A phenylalanine on a helix lined with arginines was the most distinctive residue of this site on a Clp R domain-containing protein from Acidobacteriota. Further hydrophobic side chains and several loops lay around it. All structures and outcomes described here were predicted by computation, and none was measured.

The target sequence was: MFESYSDRARRVIFLARLESGTRGAEMIDVDDLLAALIIEDQSQITDTLSAMLGTSGTFVGHQEHQPFLPSEVTTTVLAAIQQSPPRSEAIPESTDMPISPALSETLAAASELRERLQSKEVRPLHLFAAVLGQKSKGAQLLRDAGITEERIVDEIRREDAF

The starting design, a helical minibinder of 87 residues, was: GVKAVLKELRKAFEEAGGHDPKKILSNKELQKALREAANLSPKHANKLFNAVIDFLLRLMFGSEDADDLFEELDRKIEKILEEAAAS

The predicted pose of the binder on its target:
Amino acid sequence: MFESYSDRARRVIFLARLESGTRGAEMIDVDDLLAALIIEDQSQITDTLSAMLGTSGTFVGHQEHQPFLPSEVTTTVLAAIQQSPPRSEAIPESTDMPISPALSETLAAASELRERLQSKEVRPLHLFAAVLGQKSKGAQLLRDAGITEERIVDEIRREDAF
Amino acid sequence: GVKAVLKELRKAFEEAGGHDPKKILSNKELQKALREAANLSPKHANKLFNAVIDFLLRLMFGSEDADDLFEELDRKIEKILEEAAAS
């Protein structure tokens, strides 16, 4: 499923799975992926994973990169995702936690984008672009803030040229 | 060291009774092995972490046999150790 993913993108998927489990979700959804993408964009993913897993000092980050999202947008979207999910019944974490239909579409769209742009790997920006095609609360907030697929594709092309 | 990661990961997987990554990775002996392995270089510690994450993702979302996944992880760990010894 993730053979063509970069290491950064795989960490994002892994964090999304851990966060959905922590909130007691029945399935991994688009906004779980988006929260993980934002944490990775802010270069916080290794610290977040280490803290969640109790393995402080075990995992190290890659070299820092410039965030794609402005910090104002980051703060707004994360707050909205973390502070207002409808509370579901607490569900024990399960090895069989499925991905939602919307997330399945998002992952397929990211893979299609990699092929269309002839990128070597699905990177976090491919996943960001795919999220913008969804109707989740987080995706809508990104669009309201002026984040467009075109801007993300332009950045993917700049990364690919390097 | 780093070879202890594979041993403790297999034990944690068996004790967890399933594919839940948080339950597997919360095992204290595995956590100790991972912390000791992080004393490699940052480059090699990062490769180890990515190999473990790849293993867990394939365990959770794939249809591969767990023993095959452990054999592949063993080969990745041996390669990381060889690279670390050569540097």

Each variant was made from the incumbent, the best design at that point, and compared with it. Swapped residues always belonged to the binder, and the residues they contacted to the target.

In p.Gln31His/p.Asn50Glu/p.Asp67Asn, the original Gln31, in the third helix, hydrogen-bonded to the backbone of target Leu53 and lay against Thr55. Asn50, in the fourth helix, hydrogen-bonded to Asp7 and Arg11, while Asp67 had no stable partner. The variant was far inferior by the score. His31 kept the backbone bond, and Glu50 formed a salt bridge with Arg11 but brought its charge near Asp7. Repulsion may have contributed, as may lost packing by binder Pro21 and Leu34.

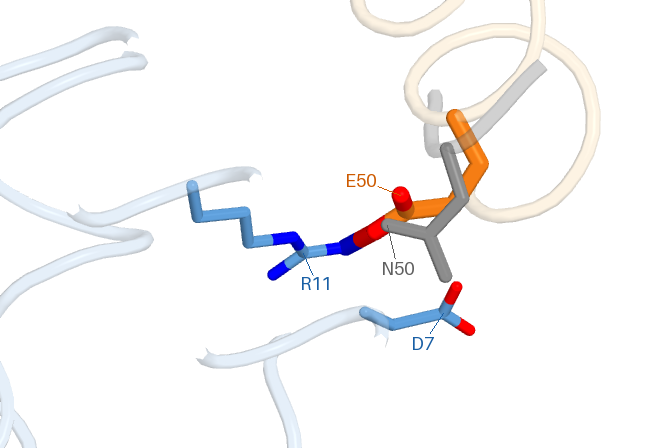
The p.Asn50Glu swap beside target Asp7 and Arg11, with the old side chain gray, the new one orange and target residues blue. In every panel, a dashed line is a polar contact in that particular model; the discussion ignores those that don't recur across predictions.

The swaps p.Leu25Ser/p.Phe61Ala altered a second-helix leucine resting on target Phe14 and Leu53, and a fourth-helix ring set against Phe2, Ile28 and Ile99. By the score, the result was greatly inferior, and no binding mode could be predicted reliably. Both replacements were smaller, so the likely cost was hydrophobic surface that had been buried against the target.

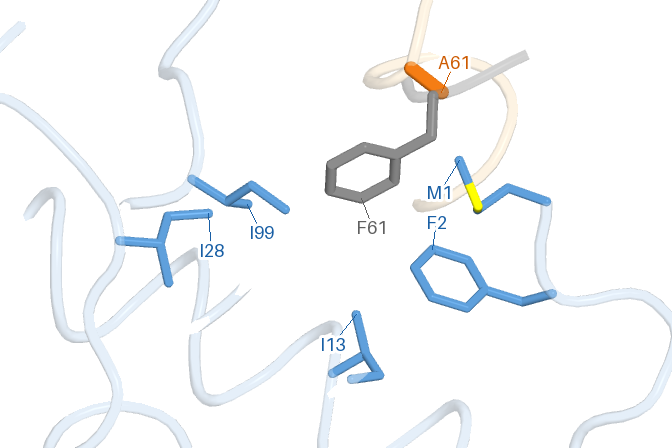
The p.Phe61Ala swap with target Phe2, Ile13, Ile28 and Ile99.

Variant p.Gln31Phe/p.Phe49Ala/p.Asn50Arg revisited two hydrogen-bonding positions and also changed Phe49, which lay against target Arg11, Leu49 and Phe59. It proved much inferior, and its placement was uncertain. Phenylalanine could not reproduce the glutamine's side-chain bond, alanine removed a ring, and arginine probably put positive charge near Arg11; any of these could have been responsible.

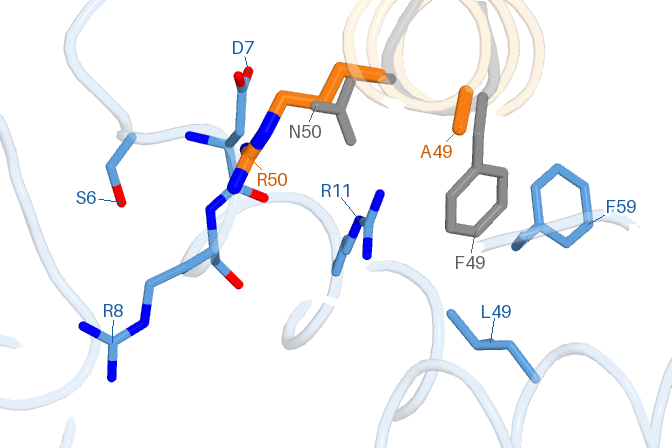
The p.Asn50Arg and p.Phe49Ala swaps, laid onto the earlier design's pose, with target Asp7, Arg11, Leu49 and Phe59.

In p.Gly18Asp/p.Pro21Phe/p.Asn50Asp, the loop glycine had no lasting contact, Pro21 in the second helix touched target Phe14, Arg17 and Leu18, and Asn50 linked Asp7 and Arg11. The score was about level, and the incumbent stayed. Neither Asp18 nor Phe21 engaged the target steadily, whereas Asp50 formed a salt bridge with Arg11 while sitting close to Asp7. Gains and losses may have cancelled.

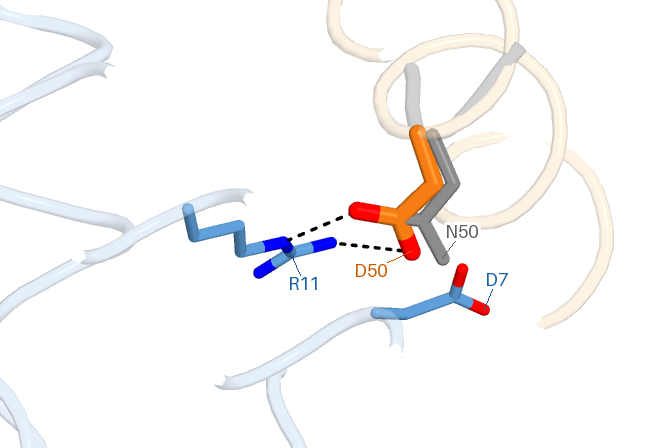
The p.Asn50Asp swap with target Asp7 and Arg11.

Three fourth-helix positions changed in p.Pro42Val/p.Asn50Ser/p.Met60Val: a proline that grazed target Val60, the same asparagine, and a methionine covering Phe14 and Arg17. This combination was far inferior by the score. Val42 made no steady contact, Ser50 bonded to Arg11 alone, and the new valine at 60 only brushed Arg17. A thinner interface was a plausible cause, though no single swap could be blamed.

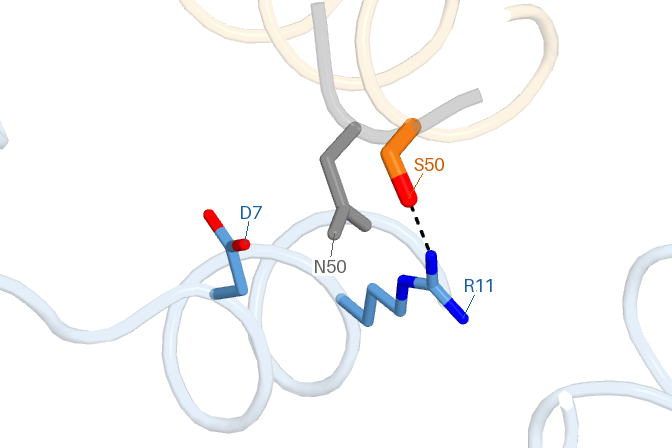
The p.Asn50Ser swap with target Asp7 and Arg11.

The pair p.Gln31Leu/p.Leu57Val replaced the glutamine bonded to the target's Leu53 backbone and a fourth-helix leucine nestled among Phe2, Arg10 and Phe14. The score placed it well below the incumbent. Leu31 lost the hydrogen bond and scarcely reached the surface, while Val57 kept both rings but lost Arg10. Hydrophobic character alone apparently could not substitute for a polar group or for reach.

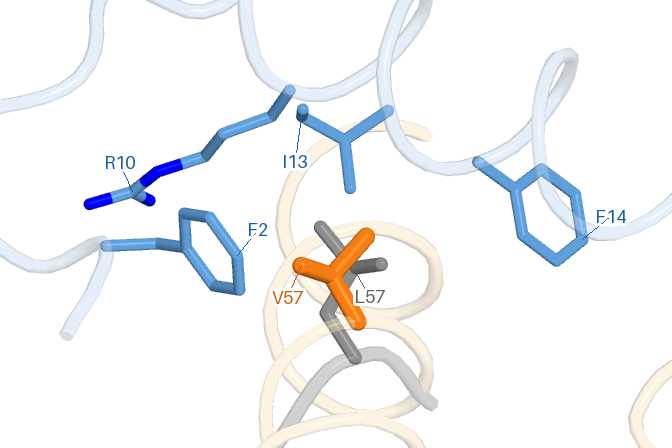
The p.Leu57Val swap with target Phe2, Arg10, Ile13 and Phe14.

Variant p.Asp20Arg/p.Phe49Leu/p.Leu57Asp changed a loop aspartate lying near the like-charged target Glu93, together with the hydrophobic anchors at 49 and 57. It was markedly inferior. The binder shifted: Arg20 met target Thr95, the leucine at 49 retained only Phe59, and Asp57 paired with Arg17 while still touching Phe14. That salt bridge probably did not repay the cost of placing a charge in an oily patch.

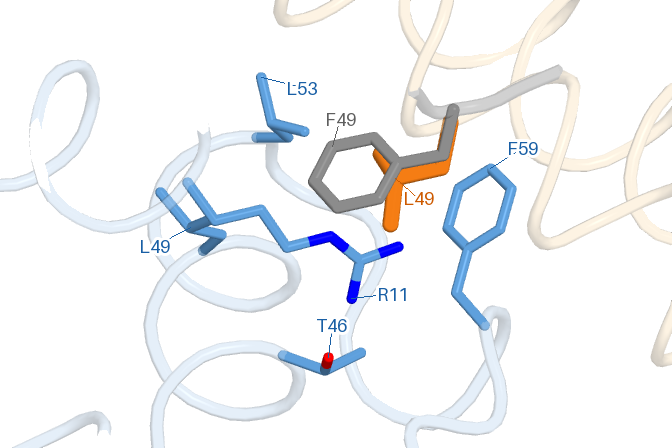
The p.Phe49Leu swap with target Arg11, Leu49, Leu53 and Phe59.

In p.Pro21Leu/p.Lys47Glu, the proline had touched target Phe14, Arg17 and Leu18, and the fourth-helix lysine had no regular partner. The variant was superior by the score and became the incumbent. Leu21 lay against Thr95, and binder His19 gained a backbone-to-backbone hydrogen bond with that residue, although binder Leu25 left Phe14. Removing the rigid proline may have let the neighboring loop settle against the target. Glu47 made no steady contact, but an effect of its charge could not be excluded.

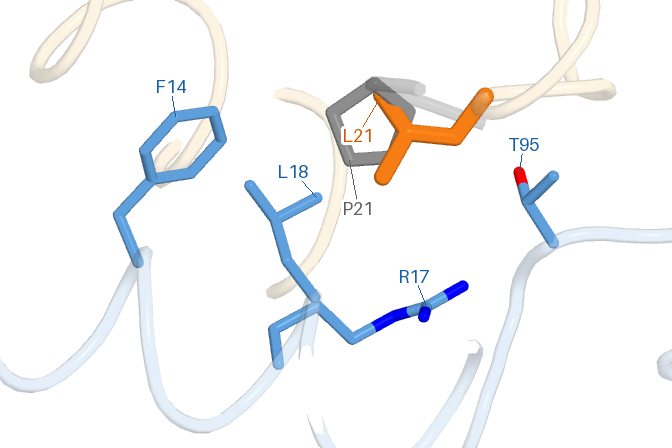
The p.Pro21Leu swap with target Phe14, Arg17, Leu18 and Thr95.

On this background, p.Leu25Ala/p.Phe49Lys altered the leucine resting on target Leu53 and the ring against Arg11, Leu49 and Phe59. A greatly inferior score followed, with no dependable model of the complex. Alanine offered little packing, and lysine presumably suited neither the hydrophobic neighbors nor the positive Arg11.

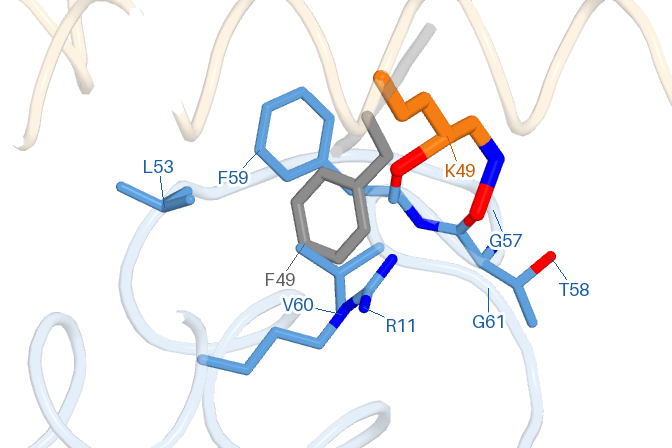
The p.Phe49Lys swap with target Arg11, Leu53 and Phe59.

Variant p.Val2Ala/p.Asn50Asp/p.Leu81Glu combined swaps in the first and fifth helices, where neither residue held the target, with another change to the asparagine between target Asp7 and Arg11. It was superior by the score, and all three swaps were carried forward. Asp50 formed a salt bridge with Arg11 and a hydrogen bond with His62, despite remaining near Asp7. The histidine bond, not seen with the earlier aspartate, may have tipped the balance, although Ala2 and Glu81 could have acted indirectly.

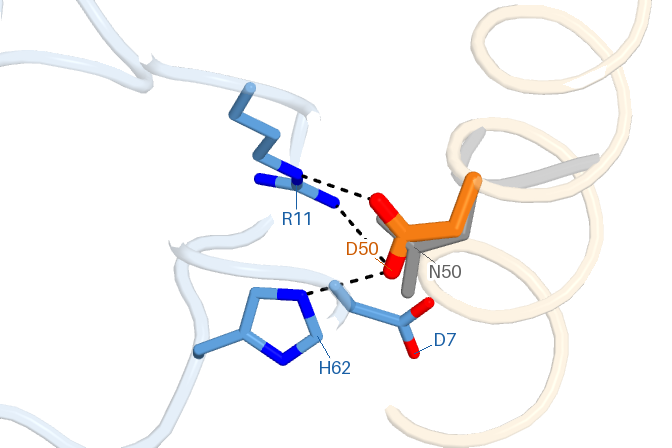
The p.Asn50Asp swap with target Asp7, Arg11 and His62.

In p.Asn46Lys/p.Phe49Tyr, the fourth-helix asparagine had bonded to target Arg11 and to the backbone of Val60 and Gly61, and the phenylalanine now rested on Phe59. The variant was far inferior. Lys46 traded those bonds for a salt bridge with Asp7, and Tyr49 bonded to the Thr58 backbone, while binder Ala38 lost Thr58 and binder Ile53 lost Arg10. The compact amide had probably tied the target's helix and loop together in a way lysine could not.

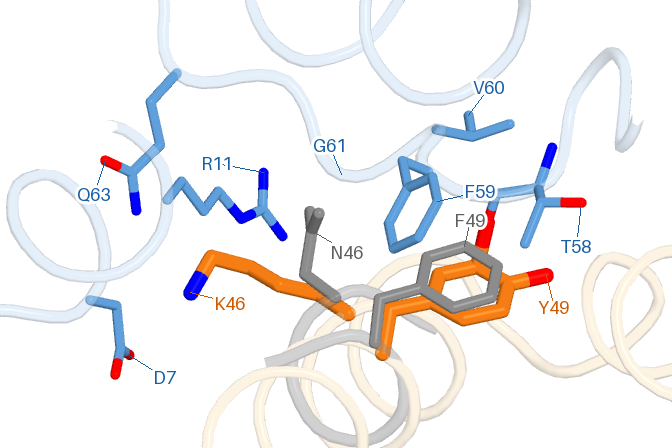
The p.Phe49Tyr and p.Asn46Lys swaps with target Asp7, Arg11, Thr58, Phe59, Val60 and Gly61.

The swaps p.Arg35Asn/p.Met60Val concerned a third-helix arginine, bonded to the target's Gly54 backbone and lying on Thr55 and Thr58, and the methionine over Phe14 and Arg17. By the score they made little difference, and they were not retained. Asn35 found hydrogen bonds with Ser56, the valine again only skimmed Arg17, and binder Leu25 regained Phe14. These gains may have offset the losses, and valine at 60 was evidently tolerable in this setting.

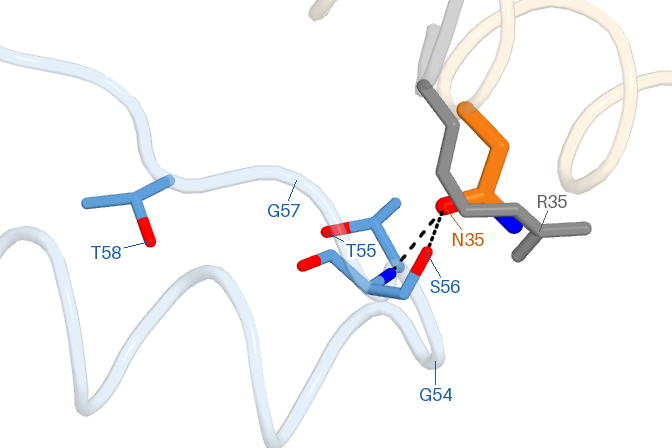
The p.Arg35Asn swap with target Gly54, Thr55, Ser56 and Thr58.

In p.Pro42Arg/p.Phe49Tyr/p.Phe61Leu, the proline had grazed target Val60, Phe49 lay on Phe59, and Phe61 spanned Phe2, Ile13 and Ile28. The score showed it to be much inferior. Arg42 bonded to the Gly61 backbone and Tyr49 to Thr58, but Leu61 reached only Phe2, and binder Met60 lost Phe14. The new polar bonds seemingly failed to make up for lost packing, and the tyrosine hydroxyl may itself have disturbed the fit.

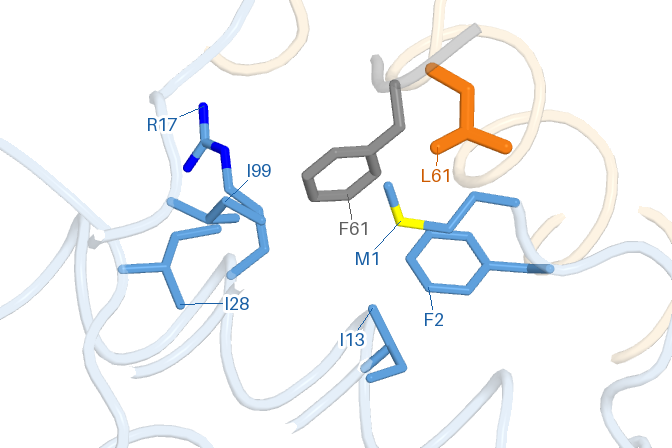
The p.Phe61Leu swap with target Phe2, Ile13, Ile28 and Ile99.

Variant p.His19Asn/p.Leu25Ala changed a loop histidine that lightly touched target Glu93 and Ser94, along with the leucine on Leu53. It was inferior by a wide margin. Asn19 bonded to Asp96 and binder Leu21 gained Phe14 and Leu18, yet Ala25 hardly reached Leu53. As in the other variants that shortened position 25, lost packing was a likely cause, though it was never tested alone.

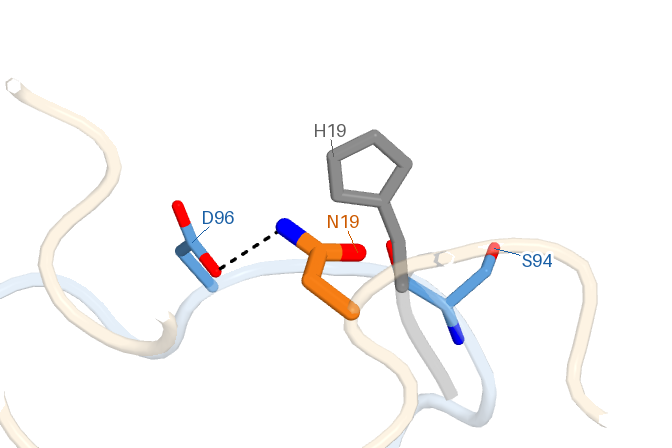
The p.His19Asn swap with target Ser94 and Asp96.

In p.Gln31Phe/p.Arg35Gln/p.Leu57Trp, Gln31 and Arg35 had bonded to the target backbone at Leu53 and Gly54, and Leu57 fitted among Phe2, Arg10, Ile13 and Phe14. This variant was far inferior by the score and could not be placed with confidence. Tryptophan may have been too bulky for the leucine's niche, and phenylalanine again removed a hydrogen-bonding group.

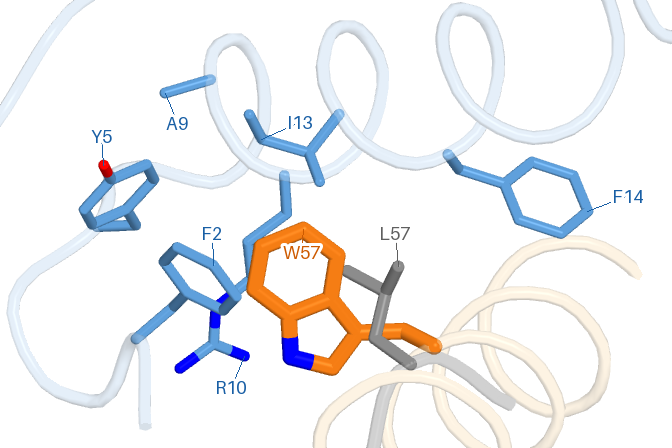
The p.Leu57Trp swap with target Phe2, Arg10, Ile13 and Phe14.

The best design overall carried p.Val2Ala/p.Pro21Leu/p.Lys47Glu/p.Asn50Asp/p.Leu81Glu. It was far superior to the start by the score, and its interface was predicted with confidence.

Its sequence was: GAKAVLKELRKAFEEAGGHDLKKILSNKELQKALREAANLSPKHANELFDAVIDFLLRLMFGSEDADDLFEELDRKIEKIEEEAAAS

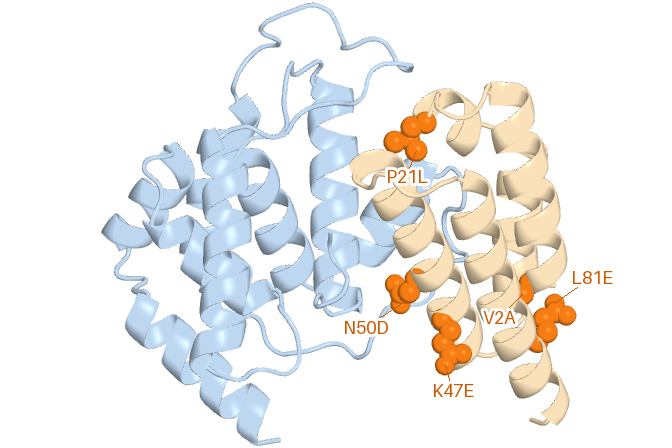
The final complex, with the target pale blue, the binder pale orange and side chains that differ from the start as orange spheres.

The predictions favored a hydrophobic fourth helix, with binder Ile53, Leu56, Leu57 and Met60 around target Phe14, and phenylalanines at 49 and 61 against target Phe59 and the Phe2, Ile13 and Ile28 cluster. Leucines at binder positions 21 and 25 extended the packing. Around this core they favored well-placed polar groups: binder Asn46 and Asp50 at target Arg11, binder Asp54 at target Arg10, and binder Gln31 at the backbone of target Leu53. Positions 35 and 60 appeared more forgiving. Because swaps always came in groups, the cautions remained inferences: the predictions disfavored shrinking binder residues 25, 49, 57 or 61, introducing charge at 49 or 57, enlarging 49 or 57, and giving up packing merely to gain a hydrogen bond or salt bridge.